The target was the UPF0102 protein EON61_06340 from Alphaproteobacteria.

Target sequence: MRRLRERKGRRAENAAALWLQMKGYRILDRRARTPACEIDLIATKKNMLAFVEVKMRSRHETALESVTPGLRRRIEQAARIWTTSRHKLQNHNWRFDIVLMSPGRLPRHMPDAWRAEN

Starting antibody Fv, with VH and VL each numbered sequentially: VH: DVQLQQSGAELVRPGASVKLSCKASGYTFTDLGIHWVKQTPVHGLEWIGAIFPKYDESAYSQKFKGKATKTADKSSSTAYMELRSLTSEDSAVYYCTIVTPDLPGLNYWGQGTLVTVSS VL: DIVMTQSPKSMSMSVGERVTLSCKASENAFNELSWYQQKPEQSPKLLIYGASTRATGVPDRFTGSGSATDFTLTLSSVQAEDLADYYCGQGAAPPITFGAGTKLELK

Structure prediction before any mutation:
Amino acid sequence: MRRLRERKGRRAENAAALWLQMKGYRILDRRARTPACEIDLIATKKNMLAFVEVKMRSRHETALESVTPGLRRRIEQAARIWTTSRHKLQNHNWRFDIVLMSPGRLPRHMPDAWRAEN
Amino acid sequence: DVQLQQSGAELVRPGASVKLSCKASGYTFTDLGIHWVKQTPVHGLEWIGAIFPKYDESAYSQKFKGKATKTADKSSSTAYMELRSLTSEDSAVYYCTIVTPDLPGLNYWGQGTLVTVSS
Amino acid sequence: DIVMTQSPKSMSMSVGERVTLSCKASENAFNELSWYQQKPEQSPKLLIYGASTRATGVPDRFTGSGSATDFTLTLSSVQAEDLADYYCGQGAAPPITFGAGTKLELK
């Protein structure tokens, strides 16, 4: 069961990455492990640094609700950790995105889904 | 300067195939996806799909699967789109276009290729 | 697919008038909305991206606004060179989809 979910998650992340690349993003990292959590995709476009959560859901309207305040804080902390060693990215504008994946549908990119808290 | 130079107009018969080209210059060809858009008076602008040359990967609008095939030649910095089994519904102007990292949106367009399918 | 509905289909305006064009999405397109200008016998030209950001070289009389499902392009003072078709297009989800366009005529 866990390996099947990981394979479906990898296909979803690959599809999300391709869609972002078609829209002009450059993928900097995938499944970026940090002590705080794993970030699904990290992408850049112009002066933007996007930390992307890829979600598998059957209903689009629940995507933001599925990223709980606790998960958001962990992703924000992971983003800080990941960015610390990458000095050239320190002045980029951060954005936290969701890409919603549903069976039989193409990816839906929700940019700027939430903002980091101070 | 980014430029997308498209092949010339095509006059073709129903049932035939046509292969359109889009030569890119002014940027690293493998860094960006190349999109194809169809334009008719009836349907306006319709996205056909895109190809990302670095990985030779494509996405298609469901409407155009089976109708259109996209390829890219890295050595000549040229993207191609083949349209199969042509009908009068395929008569249109076809554009190639890209999204660059500095401007979200389709911000460089080829000049368009007119395809006329006549019996 | 996200359906983009533009209104009006066409309008005739005098130089100096204020024009407002509407674009509505059938699903939330967030701010992934662009506006394009197409003059006769030319390719589309990007005017606005991210719903409200002007592309390089676009006069500040062009203003984009809105989010989610309701978007507006406003020309504060129409000029003769603004004769064109105007299209909105969304990039929130593939396929990229466009509105049917608004034809702006002067006179």

All structures and binding effects described here were computed, and none was measured.

## Variant 1: VH Leu103 to Val

VH Leu103, in CDR-H3, had no steady contact with the target. Changing it to Val was predicted to weaken binding, so the starting design remained the parent. The variant could not be placed reliably on the target, and the contacts did not explain the loss.

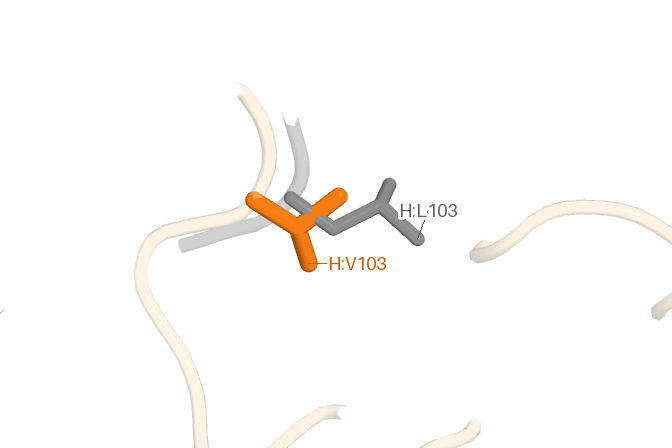
VH Leu103 (gray) to Val (orange), overlaid on the parent's pose, with no target residue (blue in other close-ups) near enough to draw. Throughout, dashed lines are the polar contacts of just the one model drawn; a bond that most other predictions lack is treated as absent in the text.

## Variant 2: VH Phe52 to Val

In CDR-H2, VH Phe52 lay against Gln21 and Met22 of a target helix. The Val variant scored above the parent and replaced it. Val52 touched target Leu18 and Met22, while VH Tyr55 took over the Gln21 contact. The VL Ala92 backbone gained a hydrogen bond to target Trp19, and VL Phe30 lost target Pro111. The smaller hydrophobic side chain may have let the loop fit the helix better.

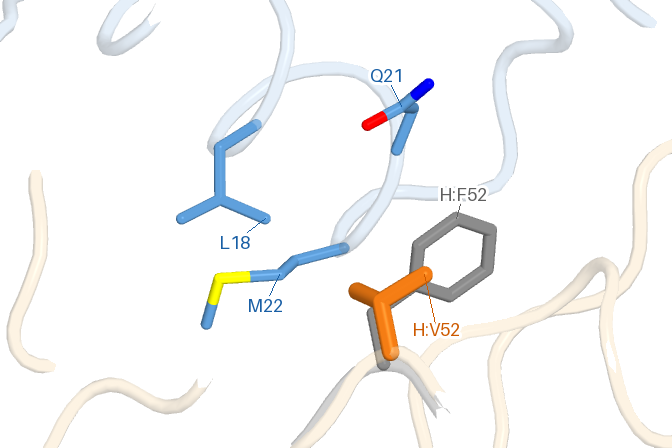
VH Phe52 to Val, with target Leu18, Gln21 and Met22.

## Variant 3: VL Pro94 to His

VL Pro94, in CDR-L3, rested on target Trp19, Leu106 and Pro107. With His there, predicted affinity was far lower, and Pro was kept. No reliable complex emerged. A larger, polar ring probably suited this hydrophobic patch poorly, and the loop may also have needed proline's rigidity.

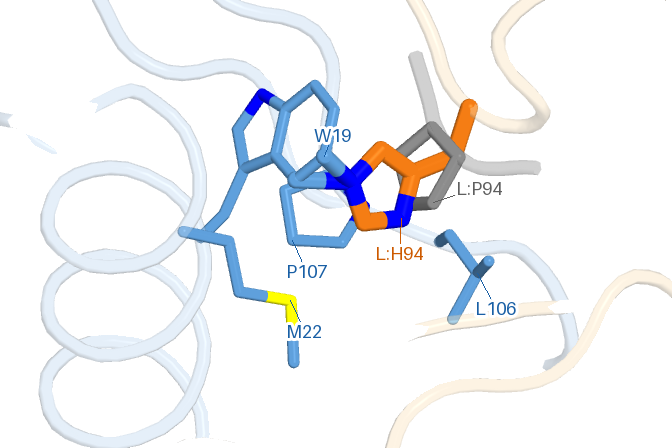
VL Pro94 to His, with target Trp19, Met22, Leu106 and Pro107.

## Variant 4: VL Gly91 to Ile

VL Gly91, in CDR-L3, formed a backbone hydrogen bond to target Lys23. The change to Ile was computed to be favorable and was carried forward. Ile91 packed against Lys23, plausibly covering the hydrocarbon part of the lysine as glycine could not. VL Phe30 traded target His109 for Pro111, VL Glu32 lost Pro111, and VL Glu27 lost its salt bridge to target Arg105.

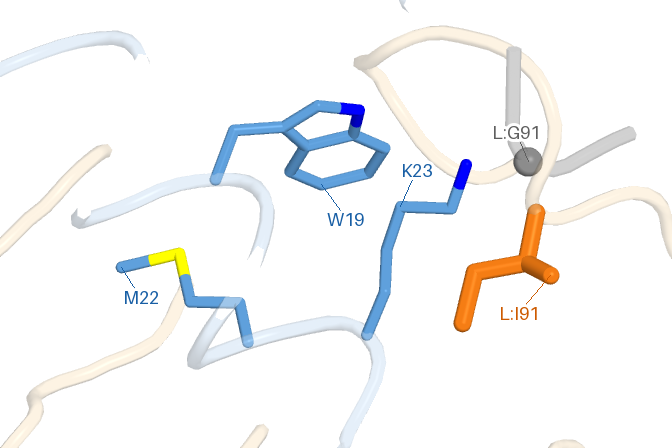
VL Gly91 to Ile, with target Trp19, Met22 and Lys23.

## Variant 5: VH Pro104 to Ile, VL Phe30 to Met, VL Ile91 to Ser

In the parent, VH Pro104 touched target Lys45, VL Phe30 touched Met110 and Pro111, and VL Ile91 touched Lys23. The triple variant scored far below the parent and was dropped. Its binding geometry was uncertain. Lost packing or altered loop shape could have contributed, but no single change could be blamed.

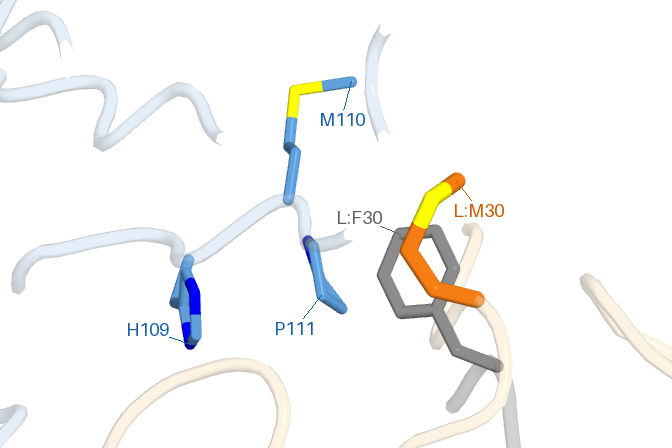
VL Phe30 to Met, with target His109, Met110 and Pro111.

## Variant 6: VL Glu32 to Gln

VL Glu32, in CDR-L1, formed a salt bridge with target Lys23. Gln was predicted to weaken binding, and the parent stood. Gln32 hydrogen-bonded to target Lys23 and the His109 backbone and touched Pro111. Some polar VL contacts returned, but VH lost packing against target Leu18, Gly24 and Lys45. In this background, the gains apparently did not repay the lost charge pair and packing.

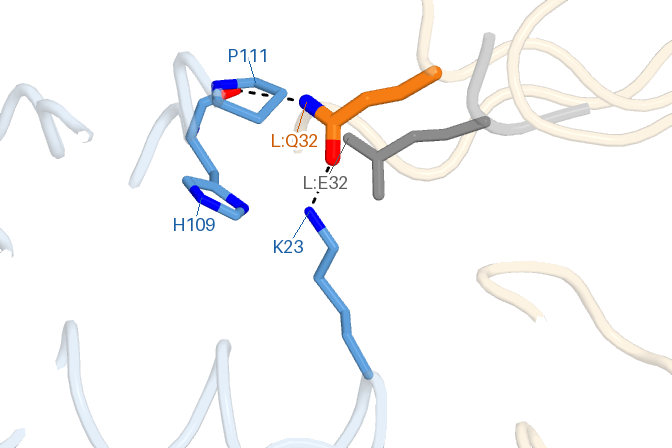
VL Glu32 to Gln, with target Lys23, His109 and Pro111.

## Variant 7: VH Ala50 to Gly, VH Glu57 to Ile, VH Pro101 to Arg

VH Ala50, Glu57 and Pro101 contacted target Met22, Leu18 and Lys45, respectively. Together the changes left predicted affinity about the same and were not kept. Gly50 only grazed Met22, while Ile57 retained Leu18. Arg101 hydrogen-bonded to the target backbone at Gly24, Tyr25 and Lys46 but approached the like charge of target Arg26. Gains and losses may have cancelled.

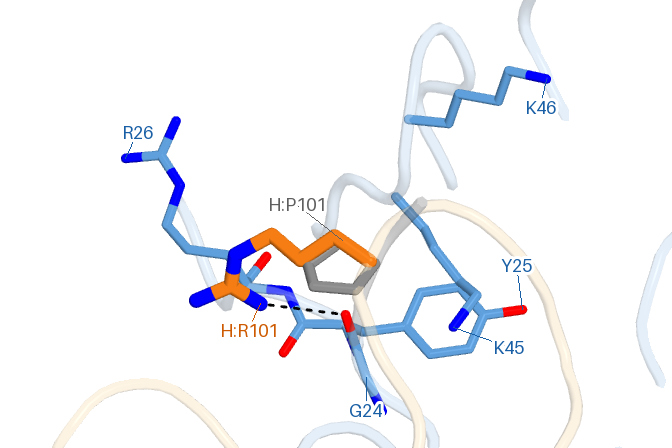
VH Pro101 to Arg, with target Gly24, Tyr25, Arg26, Lys45 and Lys46.

## Variant 8: VH Val99 to Ile

VH Val99, in CDR-H3, sat against target Lys23 and Gly24. The Ile variant scored about level with the parent, which was retained. Ile99 kept only the Lys23 contact, and VH Pro104 lost target Lys45, so the extra carbon appeared to add nothing useful.

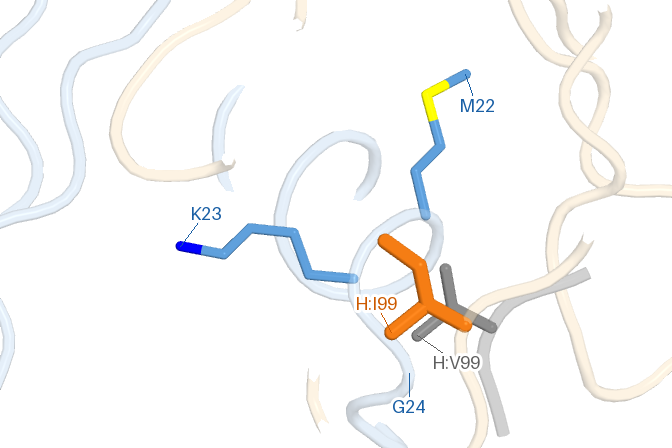
VH Val99 to Ile, with target Met22, Lys23 and Gly24.

## Variant 9: VH Tyr55 to Arg, VL Glu27 to Thr, VL Pro94 to Val

VH Tyr55 touched target Gln21 and hydrogen-bonded to Arg30, VL Glu27 paired with target Arg108, and VL Pro94 covered the Trp19 patch. The combination was computed to be strongly unfavorable and was discarded. No dependable pose was found. Losing the proline, or making the binder more positive near target arginines, could have been responsible.

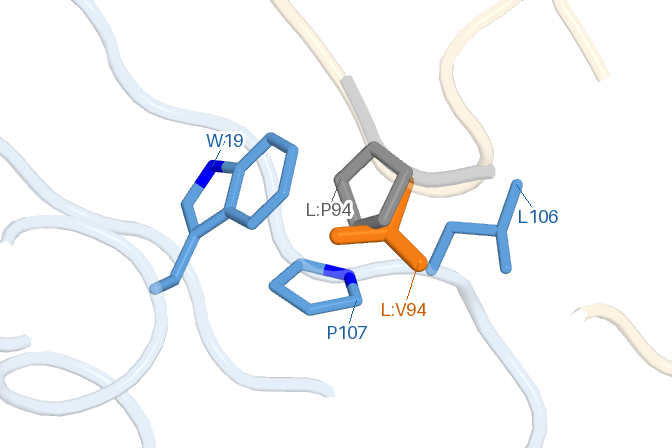
VL Pro94 to Val, with target Trp19, Leu106 and Pro107.

## Variant 10: VH Asp31 to Gly, VH Tyr55 to Asp, VL Pro94 to Val

VH Asp31, in CDR-H1, formed a salt bridge with target Arg26, and VH Tyr55 and VL Pro94 made the contacts just described. Predicted affinity was far lower with the three changes, so the parent stayed. The bound arrangement was again unresolved. Every variant lacking VL Pro94 had fared badly, suggesting a shared cause, although Val was never tested alone.

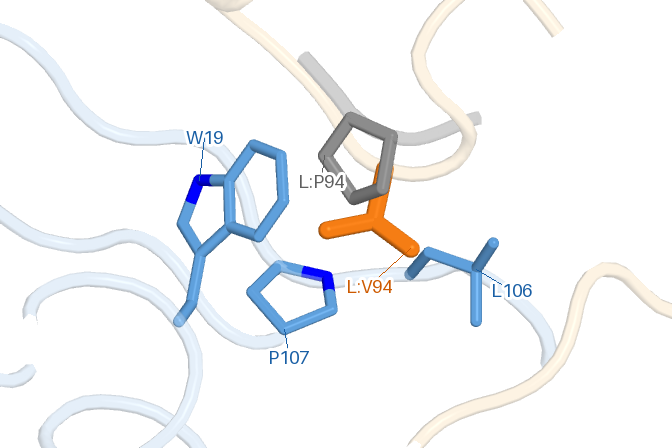
VL Pro94 to Val, beside target Trp19, Leu106 and Pro107.

## Variant 11: VL Ala92 to Ser

VL Ala92, in CDR-L3, made only glancing contact with target Trp19, Lys23 and His109. Ser was predicted to strengthen binding, and this variant became the parent. Ser92 brushed the same residues and target Arg108. A hydroxyl may have suited these partly polar surroundings, but the contacts offered no clear explanation.

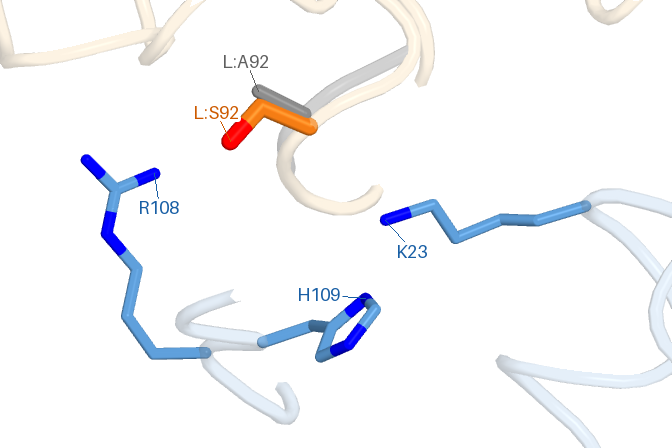
VL Ala92 to Ser, with target Lys23, Arg108 and His109.

## Variant 12: VH Pro104 to Asp, VL Glu32 to Gln, VL Ala93 to Gly

VH Pro104 lay against target Lys45, VL Glu32 paired with Lys23, and VL Ala93 touched Arg108. The variant scored above the parent, and all three changes were carried forward.

VH Asp104 formed a salt bridge with target Lys45, which also gained a hydrogen bond from the VH Leu103 backbone. VL Gln32 hydrogen-bonded to target Lys23 and His109 and touched Pro111. VL Gly93 made little contact, while target Arg108 gained VL Ile2 and lost a bond to the VL Asn28 backbone. Because Gln32 alone had been unfavorable in an earlier parent, the new charge pair was a plausible contributor, but its effect was not isolated.

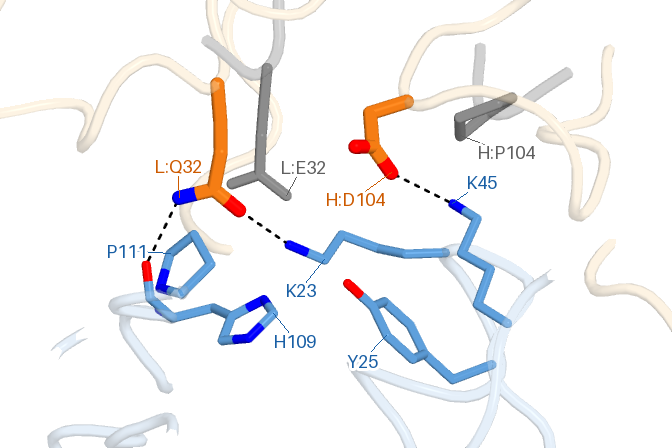
VL Glu32 to Gln and VH Pro104 to Asp, with target Lys23, Tyr25, Lys45, His109 and Pro111.

## Variant 13: VH Tyr55 to Phe

VH Tyr55, in CDR-H2, leaned on target Gln21. The change to Phe was computed to be roughly neutral and was not adopted. Phe55 kept the contact, suggesting that the hydroxyl was dispensable in this parent.

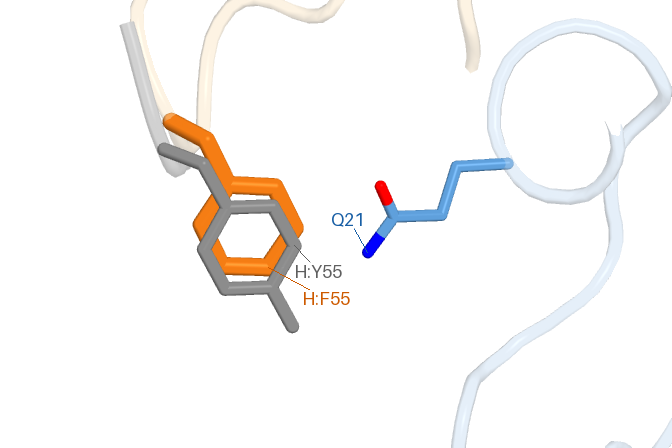
VH Tyr55 to Phe, with target Gln21.

## Variant 14: VH Pro101 to Tyr

VH Pro101, in CDR-H3, only skimmed target Gly24, Lys45 and Lys46. Tyr left predicted affinity essentially unchanged, and Pro stayed. Tyr101 packed against Lys46 and the VH Thr100 backbone bonded to Lys45, but these added contacts apparently brought no net benefit.

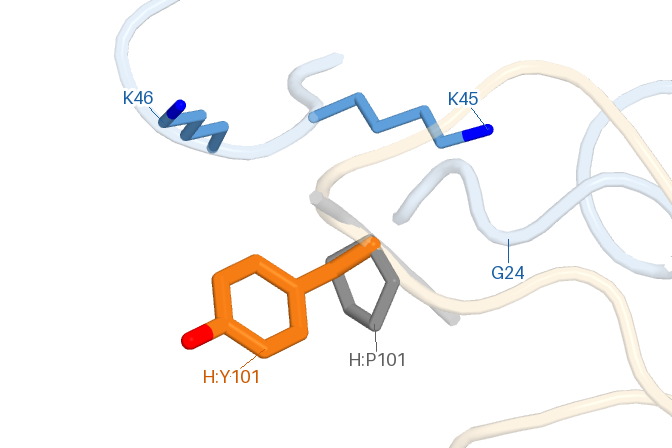
VH Pro101 to Tyr, with target Gly24, Lys45 and Lys46.

## Variant 15: VH Val99 to Ile

VH Val99, still against target Lys23, was changed to Ile in the newer parent. The variant scored about the same and was not kept. Ile99 made the same contact, implying that either branched side chain sufficed.

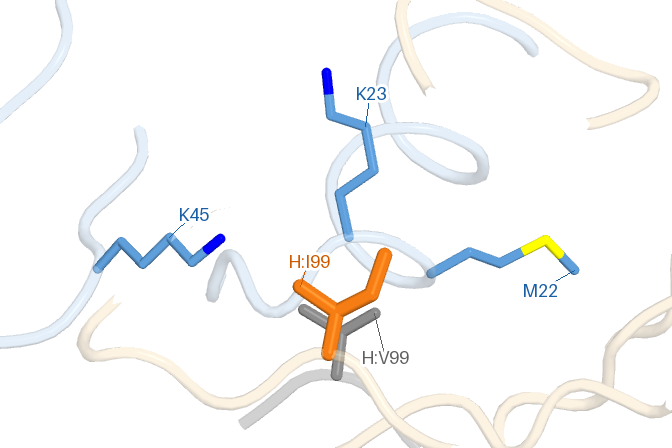
VH Val99 to Ile, with target Met22, Lys23 and Lys45.

## Variant 16: VH Leu32 to Gln

VH Leu32, in CDR-H1, scarcely reached target Gly24. Gln was predicted to have little effect on binding, and the parent was retained. The contact remained marginal, which probably explained the tolerance for a polar side chain.

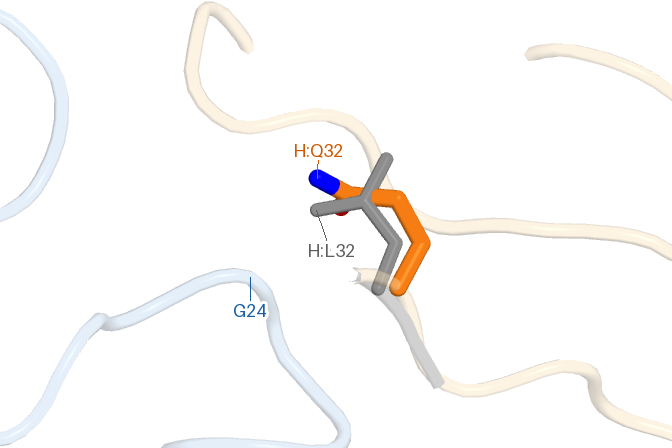
VH Leu32 to Gln, with target Gly24.

## Final design and target preferences

Variant 12 was the best design overall and scored far above the start, with a confidently modelled interface. It carried Val52 and Asp104 in VH, and Gln32, Ile91, Ser92 and Gly93 in VL.

Final sequence: VH: DVQLQQSGAELVRPGASVKLSCKASGYTFTDLGIHWVKQTPVHGLEWIGAIVPKYDESAYSQKFKGKATKTADKSSSTAYMELRSLTSEDSAVYYCTIVTPDLDGLNYWGQGTLVTVSS VL: DIVMTQSPKSMSMSVGERVTLSCKASENAFNQLSWYQQKPEQSPKLLIYGASTRATGVPDRFTGSGSATDFTLTLSSVQAEDLADYYCGQISGPPITFGAGTKLELK

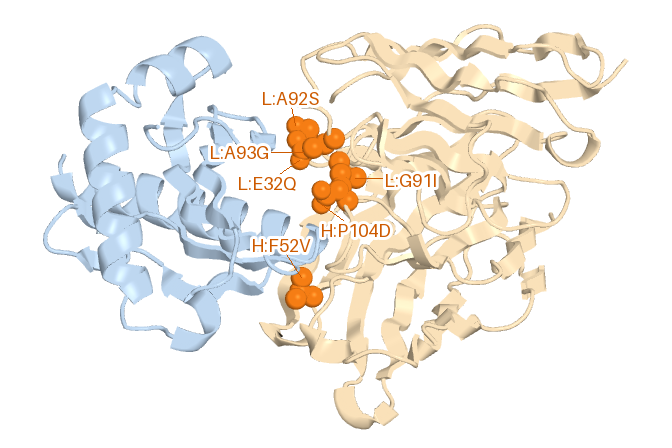
The final complex, with the target pale blue, the binder pale orange and side chains that differ from the start as orange spheres.

The predictions favored compact hydrophobic side chains along the target helix: VH Val52 at Gln21 and Met22, and VL Ile91 at Lys23, with Val or Ile equally acceptable at VH 99. VH His35 on target Met22 and VL Ile96 on Trp19 also carried the interface but were never varied. The clearest preference was to keep VL Pro94 against target Trp19, Leu106 and Pro107.

Around this core, the favored design met basic target residues with acids, placing VH Asp104 at Lys45 and VL Glu27 at Arg105 and Arg108, although neither position was tested alone. Ser was preferred to Ala at VL 92, whose backbone bonded to target Trp19 and His109 in the final model. The predictions argued against replacing VL Pro94 or removing the VL Glu32 charge as a lone change, and showed no gain from the larger side chains tried at VH 99 and 101.